# Fitting an antibody to an acidic helix of BC_4937

How can a binder cover a surface where carboxylates, which are costly to strip of water, lie among aromatic and aliphatic side chains? This site on UPF0349 protein BC_4937 from Bacillus cereus poses that problem with an acidic helix, a neighbouring strand and nearby loops. Every structure and outcome here is computed, and none comes from measurement.

The target sequence is: MIKPLIEFCVGNLASGSQAALEKLEKDPNLDVMEYGCLGYCGICFEGPFALVNGEVVQGATVEELVNNVYEYLDENPMF

The starting antibody Fv is: VH: EVQLVQSGAEVKKPGESLKISCKGSGYDFAQWSLGWVRQMPGKGLEWMGIIYVFYDVTRYSPSFQGQVTISADKSITTAYLQWSSLKASDTAMYYCARLRRDGNEVEYHWGQGTLVTVSS VL: DIVMTQTPLSSPVTLGQPASISCRSSQSLLDNKGRIRLYWLQQRPGQPPRLLIYEASNRASGVPDRFSGSGAGTDFTLKISRVEAEDVGVYYCMQSVQLPRTFGGGTKVEIK

Co-folded model of the target and the binder:
């Protein structure tokens, strides 16, 4: 199966999302990549974010971002 | 047909360990998450936590963090809820449940419940 | 944590009359796809819960049309247009917009 792709931009990593990248990199089922610019400069100042298979996922904190990544990948389960 | 079948009722003493199970069938158990809910006698529902089975990632309600362990075994399509040392206050009905959106439809299933009674 | 407040705690209703249950959340339940992550569950005596309404207003499969859900923002309502004997039980609202998931305290519907 193709591993989900998690993409971070360096600017957002520098402003607070680095710990989220480090947590997600430990998961062998994910491909985690970083790039200089993902084209989402507007959201880079709003808080931690990543792209999950090309879709923007945000969190108010690193922990929320990581949780929201797994929620997105499980198609936002209700329990 | 999708089913979540839970293990049978338990009568235990304080300090004993316990592992109850929830066997999923009729869907791709290894792909999708499953949650646990507690209901104390005569009380409402409390969310305990979720396991994202494919990723083997668990998240707990703050009230249950460190109190229970949620796990799954993909090879036998079974999720578990485990205590290392039961307390009388753990006396409750425990449900496993799943609820997800599949396109324009929702898939939802509840186990039948496992009654755990902890008394001296 | 999102606090879910249900009222009333108990709703005794004459057969065939309407019932209305309120659920208020401490913050918005709207997700990033514009879906309202508010759910209504029914628990009949001695049974596991079952899903009645998903995403604030959609009836789950097999749920009679006398059940309806409405609301937006932080204020939600479940209505039973004509209460039947089989509707006796406890009703819960639940949010799934964030972890931890949280339930309302429940509303007991009973026939008086």
């Amino acid at each position: 199966m193709i591993k989900p792709l998690i993409e971070f931009c360096v600017g957002n990593l520098a402003s607070g999302s680095q710990a989220a990248l480090e947590k997600l990199e430990k998961d062998p089922n994910l491909d985690v990549m970083e790039y200089g610019c993902l084209g989402y400069c507007g959201i880079c100042f709003e808080g931690p974010f990543a792209l999950v298979n090309g879709e923007v996922v945000q969190g108010a904190t690193v922990e929320e971002l990581v949780n929201n990544v797994y929620e997105y990948l499980d198609e936002n389960p209700m329990f | 047909e999708v089913q979540l079948v839970q293990s049978g009722a338990e009568v235990k003493k304080p300090g004993e360990s316990l592992k109850i199970s929830c066997k999923g069938s009729g869907y791709d158990f290894a792909q999708w998450s499953l949650g646990w809910v507690r209901q104390m006698p005569g009380k409402g529902l409390e969310w305990m936590g979720i396991i994202y089975v494919f990723y083997d990632v668990t998240r707990y309600s703050p009230s249950f963090q460190g109190q229970v362990t949620i796990s799954a075994d993909k090879s036998i399509t079974t999720a578990y809820l485990q205590w290392s040392s039961l307390k009388a206050s753990d006396t409750a009905m425990y449900y496993c449940a799943r609820l997800r959106r599949d396109g324009n439809e929702v898939e939802y299933h509840w186990g039948q419940g496992t009654l755990v009674t902890v008394s001296s | 944590d999102i606090v879910m407040t249900q009222t009333p705690l108990s709703s005794p209703v004459t057969l065939g009359q309407p019932a209305s249950i309120s659920c208020r959340s401490s913050q918005s339940l709207l997700d990033n796809k514009g879906r309202i992550r508010l759910y209504w569950l029914q628990q009949r005596p001695g049974q596991p819960p079952r899903l009645l309404i998903y995403e604030a207003s959609n009836r789950a499969s097999g749920v009679p049309d006398r059940f309806s859900g409405s609301g937006a923002g932080t204020d939600f309502t479940l209505k039973i247009s004509r209460v039947e004997a089989e509707d006796v039980g406890v009703y819960y609202c639940m949010q799934s917009v964030q972890l931890p998931r949280t339930f309302g305290g429940g509303t007991k519907v009973e026939i008086k």

H: and L: mark the binder's heavy and light chains, and target residues carry no prefix. Numbering runs sequentially along each chain, without an antibody scheme. Each mutant is compared with the working design, the best so far.

## Around the acidic helix

H:W32 rests against D74 and E75, while L:R101 forms a salt bridge with E71, hydrogen-bonds to the P77 backbone and touches F79. What happens to binding in the H:W32K/L:R101A mutant?

It is predicted to fall sharply, and no reliable pose emerges. Removing the arginine that pairs with E71 is a plausible cause, although the substitutions cannot be judged separately.

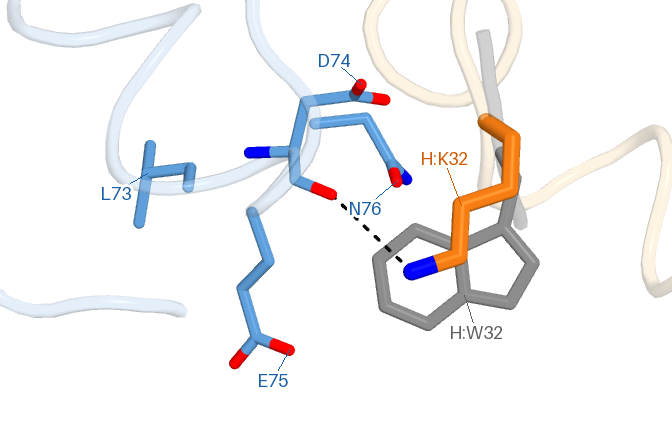
H:W32K is shown with the old side chain in gray, the new one in orange, and target residues L73, D74, E75 and N76 in blue. Throughout, dashed lines are the polar contacts of just the one model drawn; a bond that most other predictions lack is treated as absent in the text.

H:Q31, in CDR-H1, only grazes D74. Would H:Q31Y give a better binder?

No, the prediction is a far worse one, with no dependable placement on the target. A bulky ring may be hard to accommodate here, but the glutamine's faint contact does not explain so large a loss.

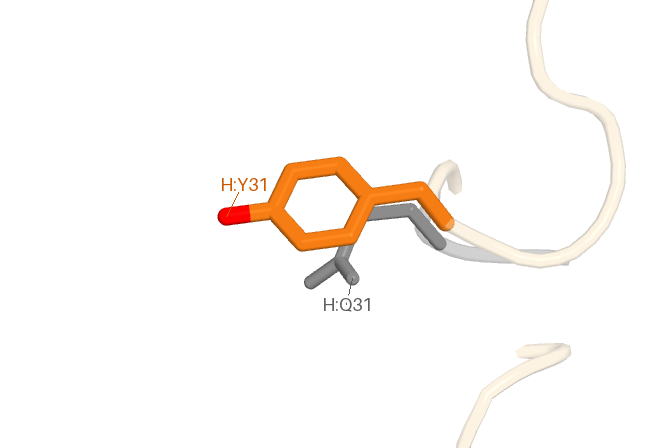
H:Q31Y is shown with the old binder laid onto the new pose and no target residue near enough to draw.

H:W32 lies on D74 and E75, and H:Y55 of CDR-H2 nestles against N29, L30, Y70 and L73. What is the expected outcome of H:W32G/H:Y55F?

Binding is expected to diminish, and the pose becomes uncertain. Glycine removes a large ring and may loosen CDR-H1, while phenylalanine lacks tyrosine's hydroxyl. Either change could be responsible.

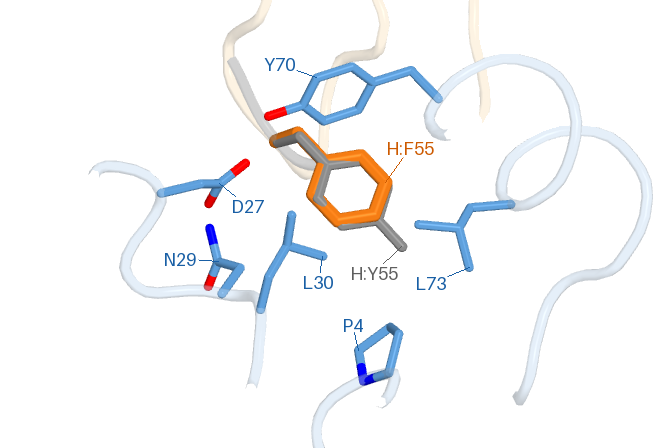
H:Y55F is shown among target residues P4, D27, N29, L30, Y70 and L73.

What happens to binding when H:Y55T alone replaces the ring lying against N29, L30, Y70 and L73?

Predicted binding drops steeply, leaving no trustworthy pose. Threonine keeps a hydroxyl but is probably too short to cover this largely nonpolar patch.

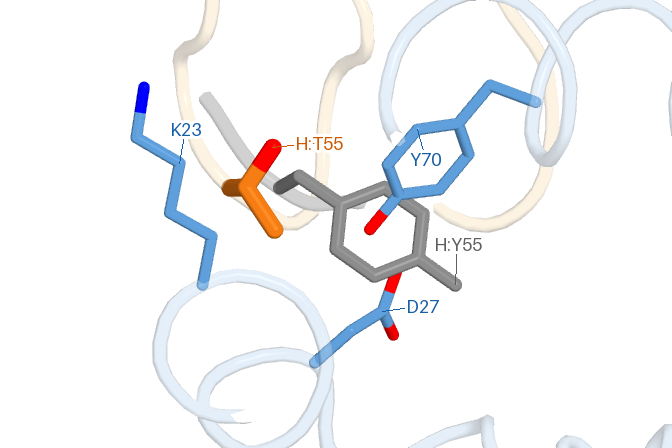
H:Y55T is shown with target residues K23, D27 and Y70, with the old binder overlaid on the new pose.

In the same loop, H:Y52 presses against Y70, E71 and D74 and hydrogen-bonds to E71. Would H:Y52I improve the binder?

No, it is predicted to be worse, and its position on the target is unresolved. Isoleucine offers neither a flat ring nor a hydroxyl, so it probably sacrifices both packing and the hydrogen bond.

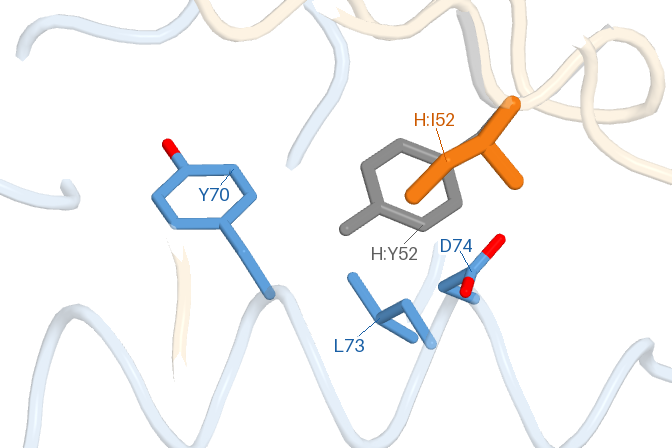
H:Y52I is shown with target residues Y70, L73 and D74, with the old binder overlaid on the new pose.

What should we expect from H:Q31E, which puts an acid where glutamine brushes D74?

Computed binding is about unchanged, so the starting sequence remains the working design. The glutamate skims M1, D74 and P77, and the pose shifts. L:K33 gains a salt bridge with E55, but L:D31 approaches the like-charged E75 and L:L99 leaves N67. These changes may roughly cancel.

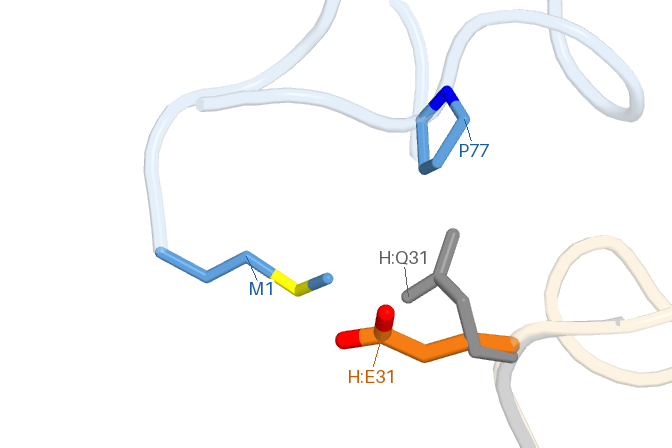
H:Q31E is shown with target residues M1 and P77.

## CDR-L1 and the target's strand

L:N32 makes only glancing contact with V56, as L:K33 does with Y72. What happens to binding in the L:N32F/L:K33L mutant?

It is predicted to rise, and this mutant becomes the working design. L:F32 settles against V57, while L:L33 has no consistent target contact. The new nonpolar packing is a tempting explanation, but a paired change cannot establish which substitution helps.

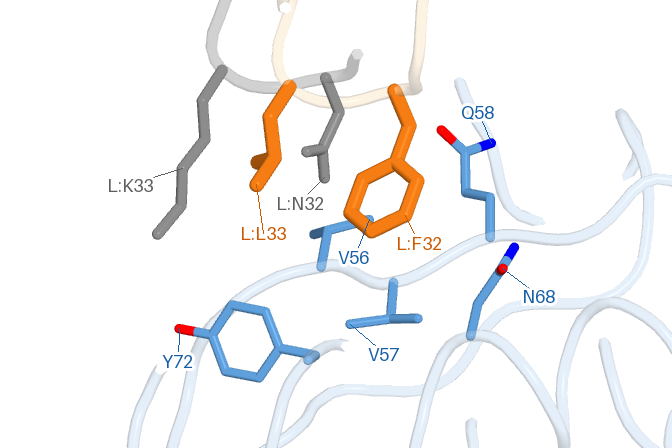
L:N32F/L:K33L is shown with target residues V56, V57, Q58, N68 and Y72.

L:F32 now leans on V57. Would restoring asparagine with L:F32N give a better binder?

Yes, the prediction is a slightly better one, and it becomes the working design. L:N32 again grazes V56, and H:R101 in CDR-H3 gains a salt bridge with E71.

Only L:K33L now separates this design from the start, so that substitution earns the credit, and the phenylalanine is dispensable. Direct contacts do not explain the leucine's benefit, though it may influence how the loop sits.

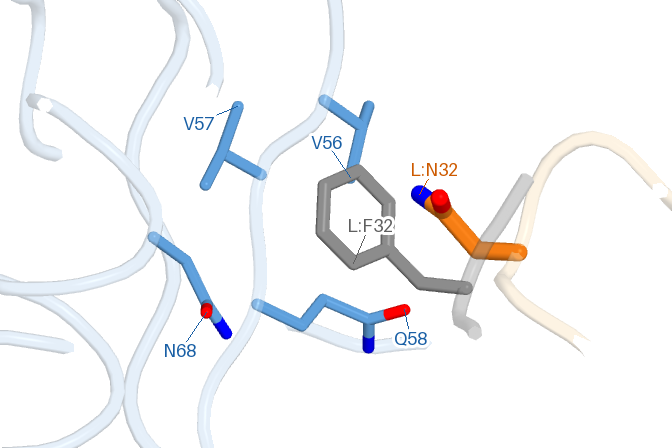
L:F32N is shown with target residues V56, V57, Q58 and N68.

## The target's loops and helix face

In the working design, H:Q31 lies against P77 and H:F54 against N29, both in target loops. What is the expected outcome of H:Q31E/H:F54L?

Binding is expected to be greatly diminished, with no convincing pose. The earlier tolerance of H:Q31E casts suspicion on the lost phenylalanine ring. However, H:Q31 now has a different contact, so neither substitution can be blamed alone.

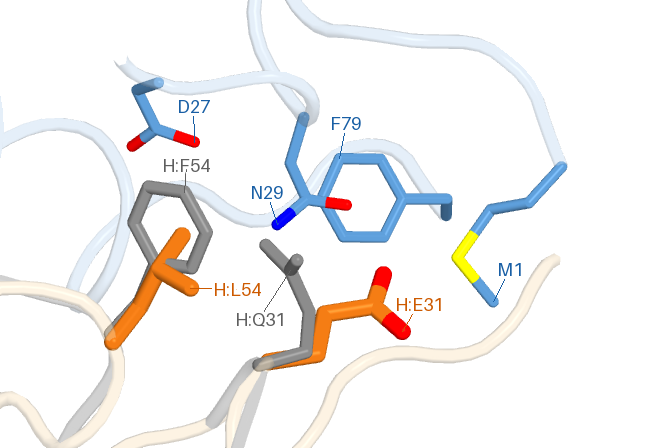
H:Q31E/H:F54L is shown with target residues M1, D27, N29 and F79, with the old binder overlaid on the new pose.

CDR-L3 meets the helix, with L:L99 against N67 and L:R101 in a salt bridge with E71. What happens to binding in the L:L99Y/L:R101Y mutant?

Modelled binding falls sharply, and the complex has no well-defined arrangement. Tyrosine cannot replace the positive charge, and the rings may crowd the helix. Both mutants lacking L:R101 fare badly, which suggests that it matters, although each carries another substitution.

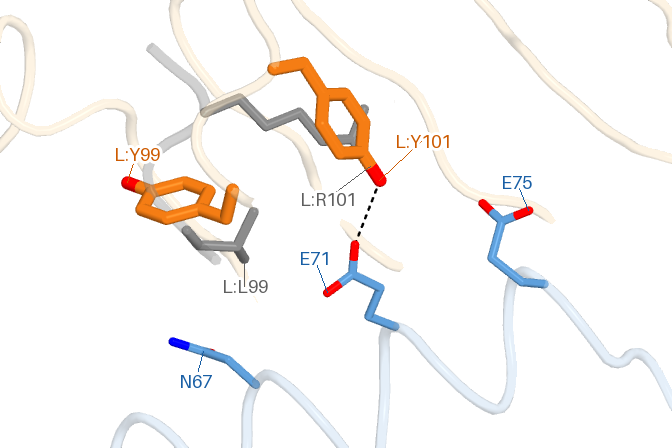
L:L99Y/L:R101Y is shown with target residues N67, E71 and E75.

L:R35 reaches from CDR-L1 to form a salt bridge with E75. Would ordering L:R35Y give a better binder?

No, it is predicted to be far worse. The tyrosine finds no lasting target contact, although L:L33 now rests on Y72. The lost charge pairing is the likely cause, and the added packing apparently cannot make up for it.

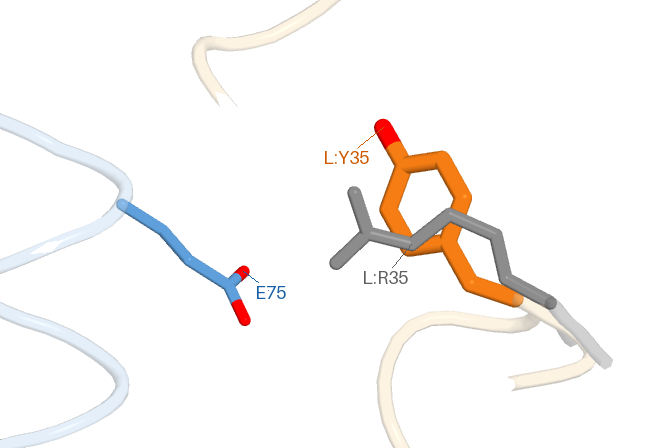
L:R35Y is shown with target residue E75.

## CDR-H1 and CDR-H2

H:Y55 still covers N29, L30, Y70 and L73. What is the expected outcome of H:Y55I?

Much weaker binding is expected, and no pose can be trusted. As with threonine, a shorter, branched side chain seems unable to stand in for the ring. Nonpolar character alone is apparently insufficient.

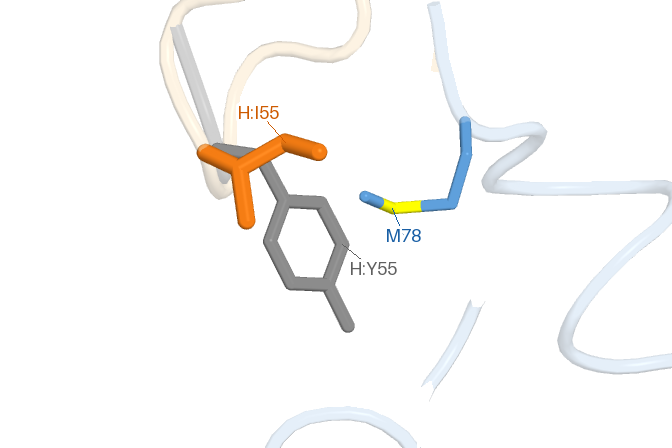
H:Y55I is shown with target residue M78, with the old binder overlaid on the new pose.

H:W32 sits against P77 in the working design. What happens to binding in the H:W32R mutant?

It is predicted to rise slightly, and the substitution is carried forward. Arginine keeps the contact with P77, while H:R101 loses its salt bridge with E71. A long, positive side chain may preserve packing and suit the acidic surroundings, but no new salt bridge appears to account for the gain. The earlier lysine here comes paired with L:R101A, so it is no clean test of charge.

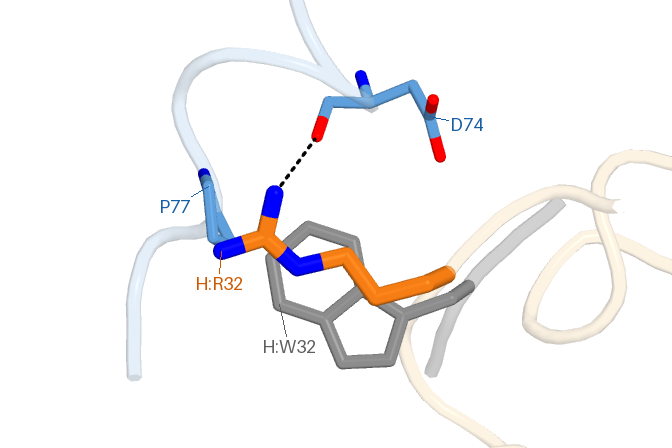
H:W32R is shown with target residues D74 and P77.

Would H:Y55D, which exchanges the ring on N29, L30, Y70 and L73 for a small acid, give a better binder?

No, the prediction is a far worse one without a credible pose, so the working design stands. Aspartate probably loses the same packing as threonine and isoleucine, and it also brings negative charge to an acidic target.

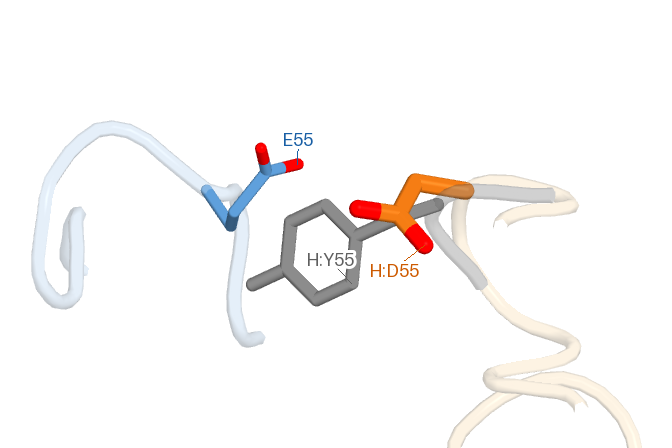
H:Y55D is shown with target residue E55, with the old binder overlaid on the new pose.

## The whole interface

The best design carries H:W32R/L:K33L. It is predicted to bind far better than the start, with moderate confidence in the modelled interface.

Its sequence is: VH: EVQLVQSGAEVKKPGESLKISCKGSGYDFAQRSLGWVRQMPGKGLEWMGIIYVFYDVTRYSPSFQGQVTISADKSITTAYLQWSSLKASDTAMYYCARLRRDGNEVEYHWGQGTLVTVSS VL: DIVMTQTPLSSPVTLGQPASISCRSSQSLLDNLGRIRLYWLQQRPGQPPRLLIYEASNRASGVPDRFSGSGAGTDFTLKISRVEAEDVGVYYCMQSVQLPRTFGGGTKVEIK

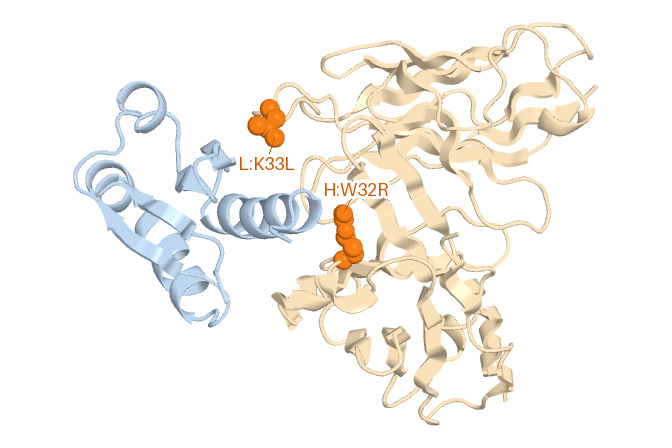
The final complex is shown with the target in pale blue, the binder in pale orange, and the H:W32R/L:K33L side chains as orange spheres.

What does this target want from a binder? The predictions favor tyrosines in CDR-H2, with H:Y55 covering N29, L30, Y70 and L73, and H:Y52 lying along the helix and hydrogen-bonding to E71. They also favor arginines opposite the helix's glutamates, with L:R101 at E71 and both L:R35 and L:R37 at E75. Of these arginines, only L:R35 is tested alone.

Hydrogen bonds surround this core in the final model, linking H:S33 to D74, H:R59 to N67, L:Q98 to E64 and L:N32 to the V56 backbone. The predictions prefer leucine to lysine at L:33, despite its lack of steady contact, and slightly prefer arginine to tryptophan at H:32.

They argue against smaller, nonaromatic side chains at H:52 and H:55, against tyrosine at H:31, and against trading a charge-paired arginine for a neutral residue.